The target is a DUF1569 domain-containing protein from Terriglobus: MTAAQAVCHMTDSLLYGLNRRTIHTRIKPPLPVGVYKWLALNFPTKWPKGVPTTPEMKQGVGGTPPAEFQCDREALLQALDAFAANREDWPPHPIFAGMTTGEWHRWAWLHTDHHLRQFGR

The starting binder is an antibody Fv, numbered sequentially along each chain: VH: QVQLQQSGPGLVKPSQTLSLTCGISGDSITTSGVEWNWLRQSPSRGLEWLGRTKYSSKWYNDYAVSMKSRITINPDTSRNQFSLQLNSVTPEDTAVYYCARMADYYSEDTVIIKVVWGRGTLVTVSS VL: QSVLTQPPSASGTPGQRVTISCSGSSSNIFSVRFNWYQQVPGKPPKLLIYYHNKRPSGVSDRFSGSKSGTSASLAISGLQSEDEADYYCEALQVLPYNWVFGGGTKLTVL

Computed backbone of the complex, before any changes:
Amino acid sequence: MTAAQAVCHMTDSLLYGLNRRTIHTRIKPPLPVGVYKWLALNFPTKWPKGVPTTPEMKQGVGGTPPAEFQCDREALLQALDAFAANREDWPPHPIFAGMTTGEWHRWAWLHTDHHLRQFGR
Amino acid sequence: QVQLQQSGPGLVKPSQTLSLTCGISGDSITTSGVEWNWLRQSPSRGLEWLGRTKYSSKWYNDYAVSMKSRITINPDTSRNQFSLQLNSVTPEDTAVYYCARMADYYSEDTVIIKVVWGRGTLVTVSS
Amino acid sequence: QSVLTQPPSASGTPGQRVTISCSGSSSNIFSVRFNWYQQVPGKPPKLLIYYHNKRPSGVSDRFSGSKSGTSASLAISGLQSEDEADYYCEALQVLPYNWVFGGGTKLTVL
């Protein structure tokens, strides 16, 4: 996934949490959902490579393709601002199912960090 | 196979509430992955999106920024329909109003989008 | 407010190829795909192209779409008299959520 694609992917993921995108596909975790959610959000290590992405969000399938980098970057920044301000009406997460506002905000930080590490080492 | 049946008055007086209903056949209003939209079209403004409702564990609504203070879209699961209410209308709200169903479908490497439009309802706002 | 700009009209003769442009500016931030709609007078719009270049079932392969940056293009090859219609591009505005339509292009078949 290129840097431009990663920017669009992060934006799409935030837009799903804001109900601007629809995801039907669920991803079955390797552990009970509650345990898996707690580990992913609270255990202090970086997320492993190859975390699955639903077809709706996958670059090359349902993911929004890059347009111009400056426009894609601005879209990400606007989505981050709106996401940080959101406090309610959260959809179920494709892996973790129901999440609170705190859990969604924690997820957004970890998800963004995960993708940015792929380009910053 | 999905069809949308629009109903509502064609004439509304200024300052009153425009109210339209869109009935759904061949699908359920609670079908996951479906957006239920209202749009309008006039010669001066062209096509305009007004808002949507969708069901995903609960109801989610979005409205055009220019309409937020005046618009309400309500799903009705018992009648399998959704409505539009637009308050405080003026002659600039004269348009053909459409309801539309947008659905997307994904497989491992394919995306399909289907959009079904109602026939339209001309609403004239005039004294 | 975001704007998609289309030429107000286009024309061609039967058998020709015609293109219709849809231009967004860099100040119009779109993180979503371009769609195209065909509207015959007196009827509702009909989805013609989605995700820039994909055709719904039942749409002729004479219709094709492409994008470049924040702009899209609809091409109609082998022009036929029934292609005479209005054509609208549409893109999803990210925030606030909005379907953004171009002003439409009236295609005349000479």

All structures and outcomes described here are computed predictions, and no affinity has been measured.

## Mutant 1: CDR-H3

VH D104->V replaces an acidic side chain with a branched hydrophobic one. The starting design, which serves as the parent, has no reliable pose, so VH D104 has no assignable contacts. Predicted affinity after the change stands below that of the parent. The mutant's pose is equally uncertain and offers no explanation.

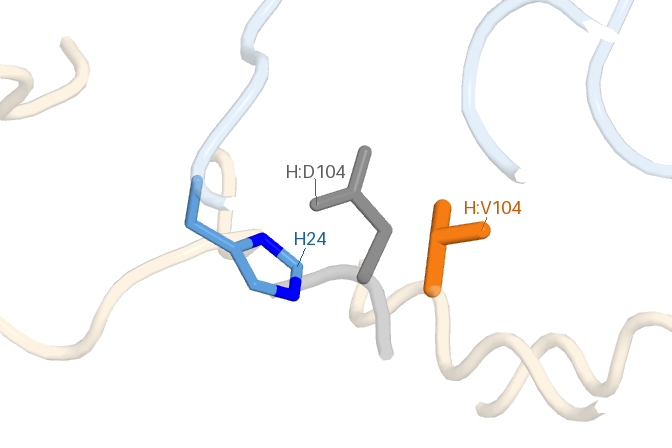
VH D104->V beside target H24, with the old side chain in gray, the new one in orange and the target in blue. In every panel, a dashed line is a polar contact in that particular model; only those that persist from model to model count as bonds in the text.

## Mutant 2: CDR-H2 and CDR-L3

VH Y60->P + VL L95->K + VL Y97->I alters three residues with no known partners. According to the prediction, this mutant binds worse than the parent. It remains unplaced, and the loss of two aromatic rings cannot be separated from the added charge.

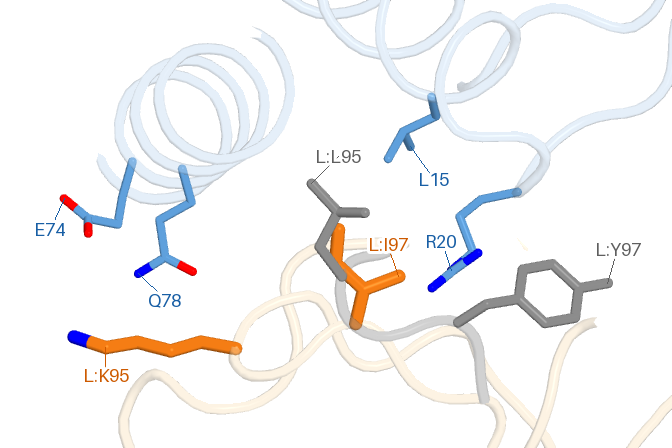
VL L95->K + VL Y97->I near target L15, R20, E74 and Q78, with the old binder superimposed on the new pose.

## Mutant 3: CDR-H3

VH D104->P puts a rigid ring in place of the aspartate, whose contacts are unknown. Bearing this substitution, the binder is expected to bind less strongly, and no convincing pose emerges. Since valine also fares worse, losing the carboxylate may matter more than proline's backbone restraint.

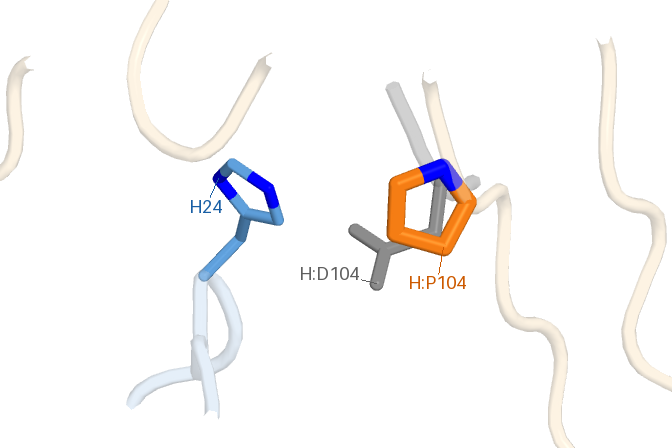
VH D104->P beside target H24.

## Mutant 4: CDR-H2 and CDR-H3

VH K54->S + VH S107->A + VH T110->S trims three side chains, none with an established contact. Computed affinity falls below the parent's. Shorter side chains offer less reach, but without a dependable pose the cause stays open.

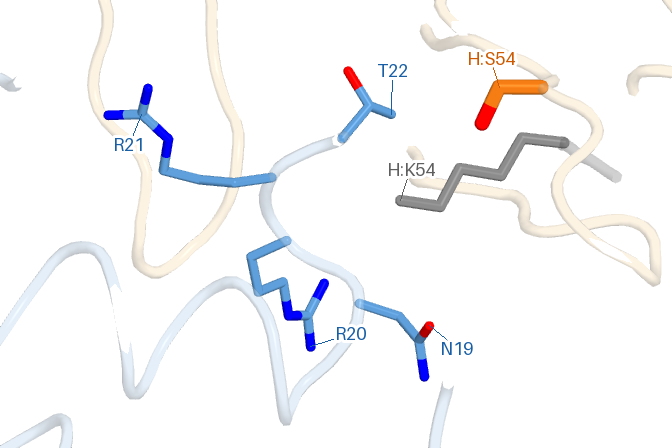
VH K54->S near target N19, R20, R21 and T22.

## Mutant 5: CDR-L1 and CDR-L3

VL I29->P + VL S31->A + VL V94->I + VL L95->I reshapes two loops whose position on the target is undefined. The prediction has this mutant binding worse than the parent. Its placement is still unresolved, and no single change can be blamed.

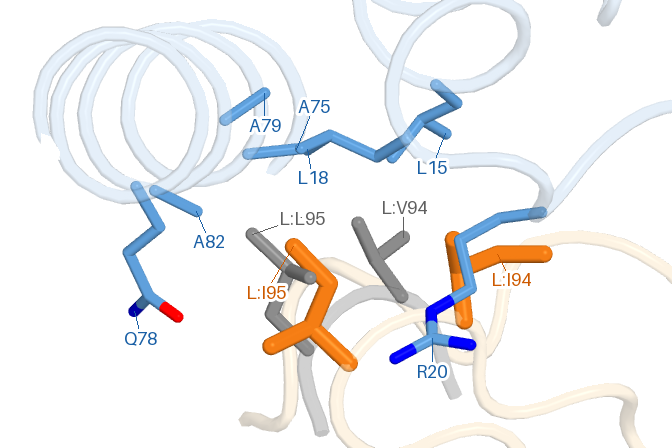
VL V94->I + VL L95->I near target L15, R20, A75 and Q78.

## Mutant 6: CDR-H3, CDR-L2 and CDR-L3

VH D104->N + VL Y51->S + VL Y97->T neutralizes the aspartate and shrinks two tyrosines, all without identified partners. With these substitutions, the binder is modelled to bind less strongly. Lost aromatic surface or lost charge could contribute, though there is no trustworthy pose to test either idea.

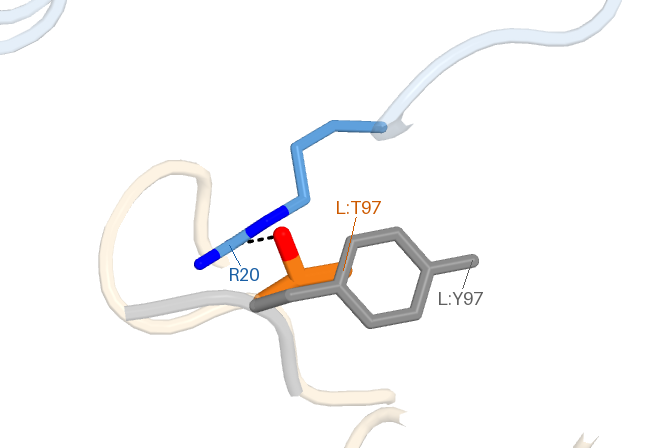
VL Y97->T beside target R20.

## Mutant 7: CDR-H2, CDR-L1 and CDR-L3

VH Y60->N + VL R33->G + VL Y97->R replaces three large side chains whose contacts cannot be read from the parent. Expected affinity lies below the parent's, and the binder again finds no definite position. As in mutant 2, both VH Y60 and VL Y97 are lost, a weak hint that at least one is useful.

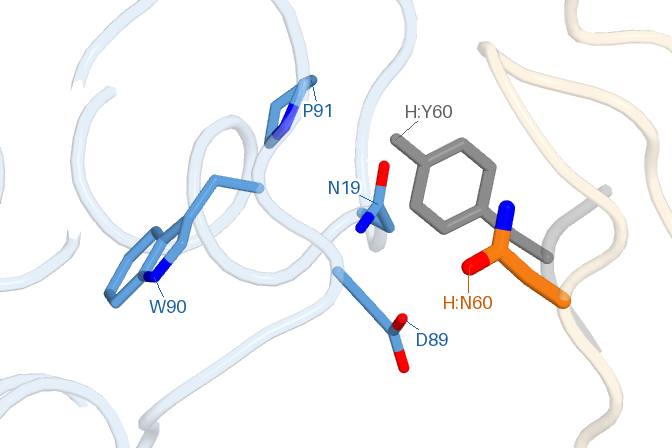
VH Y60->N near target N19, D89, W90 and P91.

## Mutant 8: CDR-H2, CDR-H3 and CDR-L3

VH S56->L + VH D104->S + VL V94->M enlarges two side chains and removes a charge, at positions with no defined contacts. This mutant is predicted to bind worse than the parent. Its uncertain pose gives no reason why.

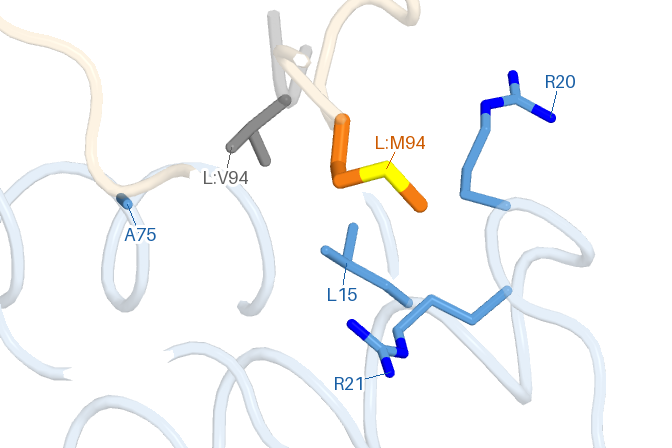
VL V94->M near target L15, R20, R21 and A75.

## Mutant 9: CDR-H2

VH R52->W exchanges a flexible cation, with no known partner, for a bulky aromatic ring. Carrying it, the binder is computed to bind less strongly and remains unplaced. The result favors arginine over tryptophan here without showing what the arginine does. The starting design is still the parent.

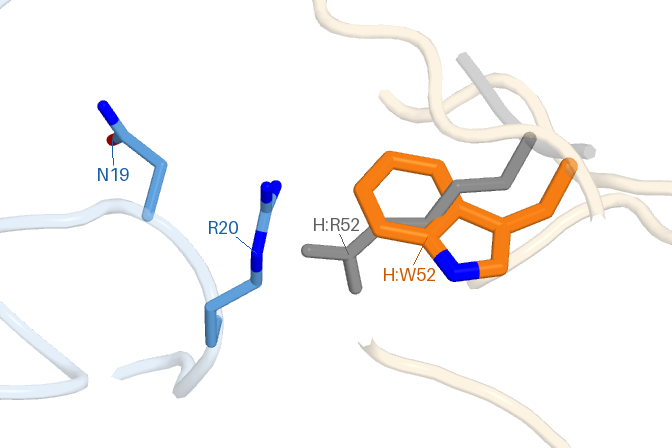
VH R52->W near target N19 and R20.

## Mutant 10: CDR-H2

VH K54->R keeps the positive charge of a lysine that has no assignable contacts. Predicted affinity after the change stands above that of the parent, and this mutant takes its place.

A defined pose now appears, in which VH R54 rests against target N19 and hydrogen-bonds to its backbone. Arginine's flat guanidinium group reaches farther than lysine's amine and offers more hydrogen-bond donors, which probably suits the exposed backbone of this target loop. Because the change is made alone, the gain can be credited to it.

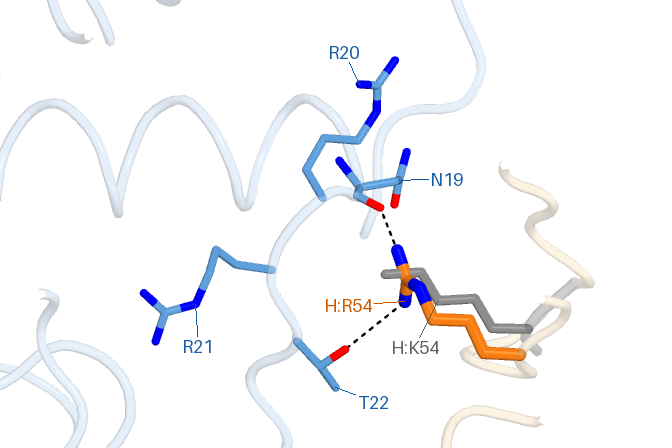
VH K54->R near target N19, R20, R21 and T22.

## Mutant 11: CDR-H2 and CDR-H3

In VH S57->D + VH Y60->K + VH D104->N, the main contact at stake belongs to VH Y60, which lies against target N19 and hydrogen-bonds to it. VH S57 only grazes target P92, and VH D104 grazes target H24.

According to the prediction, the mutant binds far worse than the parent, and the defined pose disappears. Lysine cannot reproduce tyrosine's combination of a flat ring and a hydroxyl, so weaker support for target N19 is a plausible cause, although the other changes may contribute.

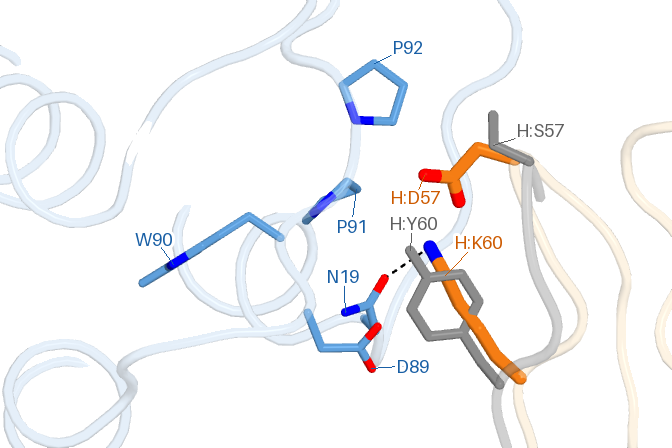
VH S57->D + VH Y60->K near target N19, D89, P91 and P92.

## Mutant 12: CDR-H2 and CDR-L1

VH R54->Y + VL S31->A + VL R33->P removes the arginine that engages target N19. VL S31 brushes target T64, while VL R33 sits against target P65 and hydrogen-bonds to the backbone of target G62, close to the like charge of target R21.

Bearing these substitutions, the binder is expected to bind much less strongly, with no reliable pose. Any relief of charge repulsion apparently fails to offset the loss of two arginines that bond to the target's backbone. Proline may also distort CDR-L1.

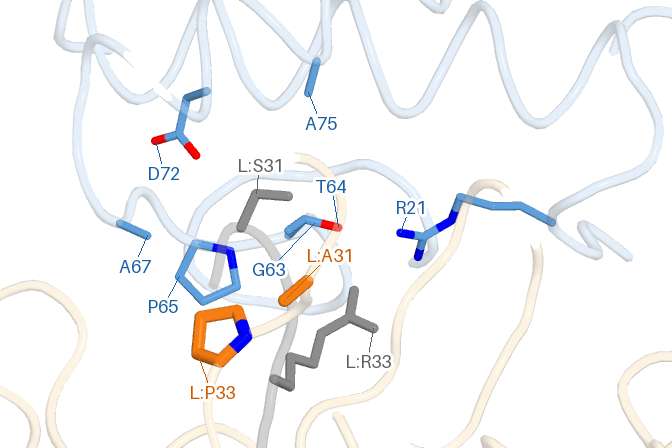
VL S31->A + VL R33->P near target R21, G63, T64 and P65.

## Mutant 13: CDR-H2, CDR-H3 and CDR-L3

VH Y60->N + VH Y106->K + VL P96->Q replaces two tyrosines and a proline. VH Y60 engages target N19, VH Y106 covers target P55, E56 and G62, and VL P96 lightly meets target R20.

Computed affinity stands far below the parent's, and the pose is lost. Lysine could in principle pair with target E56, but a broad ring probably fits the neighboring proline and glycine better. The simultaneous loss of VH Y60 prevents a firm attribution.

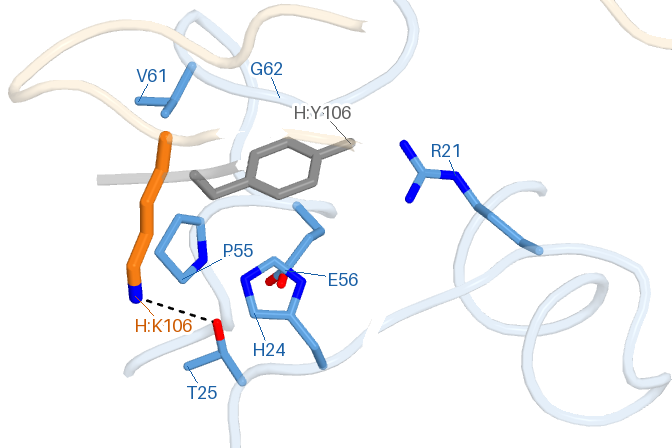
VH Y106->K near target P55, E56, V61 and G62.

## Mutant 14: CDR-H3, CDR-L2 and CDR-L3

VH D104->Y + VH S107->R + VL Y51->R + VL Y97->W alters four glancing contacts. VH D104 skims target H24, VH S107 target P55 and V61, VL Y51 target V61 and G62, and VL Y97 target R20.

The prediction has this mutant binding far worse than the parent, without a settled pose. The light contacts lost hardly explain so large a drop. Added bulk may crowd the interface, or the extra positive charge may be unwelcome near the target's basic residues.

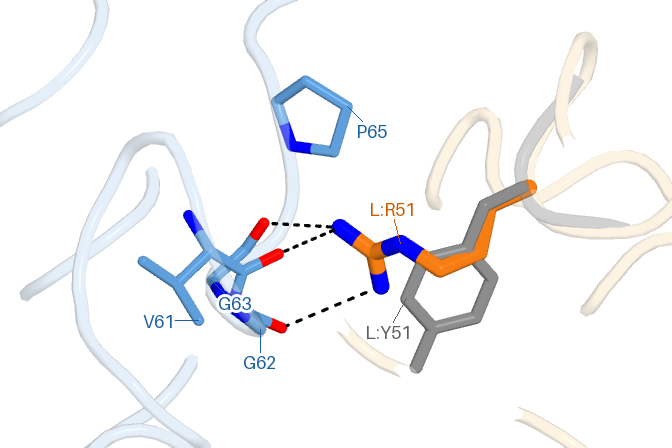
VL Y51->R near target V61, G62, G63 and P65.

## Mutant 15: CDR-L1 and CDR-L3

VL I29->P + VL V94->I + VL P96->E combines changes at three differently placed residues. VL I29 has no persistent target contact, VL V94 rests on target L15, and VL P96 grazes target R20. With these substitutions, the binder is modelled to bind more strongly, and it becomes the parent.

The backbone of VL I94 now hydrogen-bonds to target R21, while VL P29 and VL E96 make no lasting contact. The backbone of VL L95 bonds to target R20, VL Y97 settles against that same arginine, and VH R54 reaches target T22. In exchange, VL L95 leaves target L15, and VH D62 loses its salt bridge with target R20.

The gain probably reflects a repositioning of CDR-L3, perhaps eased by removing its proline. No change is isolated, however, and the other two also occur in the unsuccessful mutant 5, with different companions and another parent.

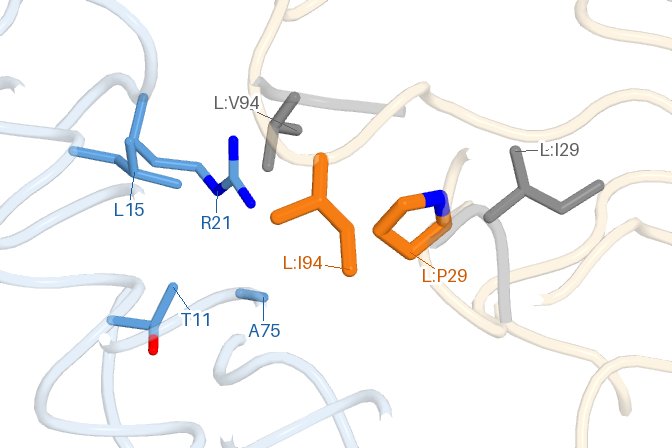
VL I29->P + VL V94->I near target T11, L15, R21 and A75.

## Mutant 16: Both chains

VH S56->N + VH T110->S + VL F30->H + VL N98->I changes residues at the margins of the interface. VH S56 brushes target R26, VH T110 brushes target V61, and neither VL residue has a consistent contact. Predicted affinity stands above that of the parent, so all four changes are kept.

VH N56 hydrogen-bonds to target Y16 and R26 and lies against target P92. VL H30 meets the target helix at C71, E74 and A75. VH S110 still only grazes target V61, and VL I98 has no steady partner. Elsewhere, VH E35 contacts and hydrogen-bonds to target T22, while VH R54 leaves that residue and bonds to the backbone of target R21. VL V32 loses contact with target P65 and A67.

Asparagine's longer reach and its ability to both donate and accept hydrogen bonds likely suit its polar neighbors. Histidine may likewise suit a partly polar helix face better than phenylalanine. Their separate contributions are untested.

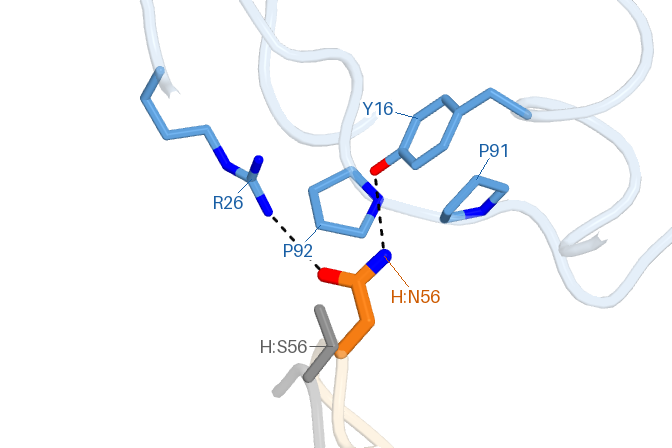
VH S56->N near target Y16, R26, P91 and P92.

## What the predictions favor

Mutant 16 is the best design overall, carrying VH K54->R + VH S56->N + VH T110->S + VL I29->P + VL F30->H + VL V94->I + VL P96->E + VL N98->I. It is predicted to bind far better than the starting design, and its modelled interface is moderately confident.

The final sequence is: VH: QVQLQQSGPGLVKPSQTLSLTCGISGDSITTSGVEWNWLRQSPSRGLEWLGRTRYNSKWYNDYAVSMKSRITINPDTSRNQFSLQLNSVTPEDTAVYYCARMADYYSEDSVIIKVVWGRGTLVTVSS VL: QSVLTQPPSASGTPGQRVTISCSGSSSNPHSVRFNWYQQVPGKPPKLLIYYHNKRPSGVSDRFSGSKSGTSASLAISGLQSEDEADYYCEALQILEYIWVFGGGTKLTVL

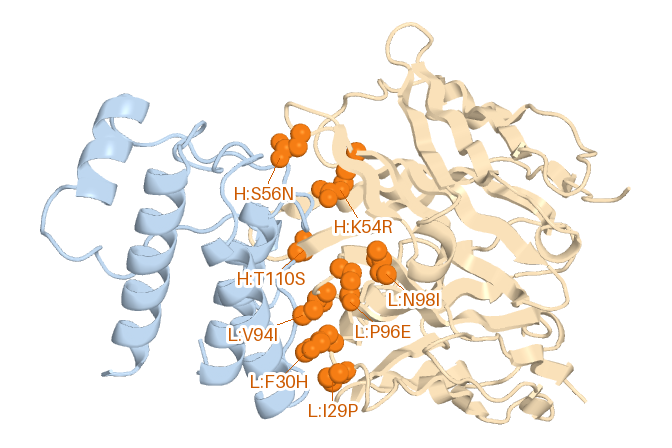
The final complex, with the target in pale blue, the binder in pale orange and side chains that differ from the start as orange spheres.

The predictions chiefly favor hydrogen bonding along the target loop from N19 to T22. Arginine at VH 54, the only individually demonstrated gain, bonds to its backbone. Tyrosines at VH 60 and VL 97 add packing and hydrogen bonds, supported by VH E35 and the backbone of VL L95.

A second patch, spanning target P55 to P66, appears to suit aromatic and hydrophobic side chains: VH Y106, VH V111, VL V32, VL Y51 and VL H52. Around these patches, the model favors an amide at VH 56 for target Y16 and R26, and histidine at VL 30 and leucine at VL 95 against the helix around target A75. Salt bridges join VH K58 to target D89 and VH D109 to target K58.

The predictions argue against replacing the interface tyrosines, exchanging VH R52 for tryptophan, or adding bulk and positive charge together at glancing contacts. Every mutant lacking VH D104 also fares worse, although its contacts do not explain why. Most of these cautions rest on combined changes or uncertain poses, so they are guides more than rules.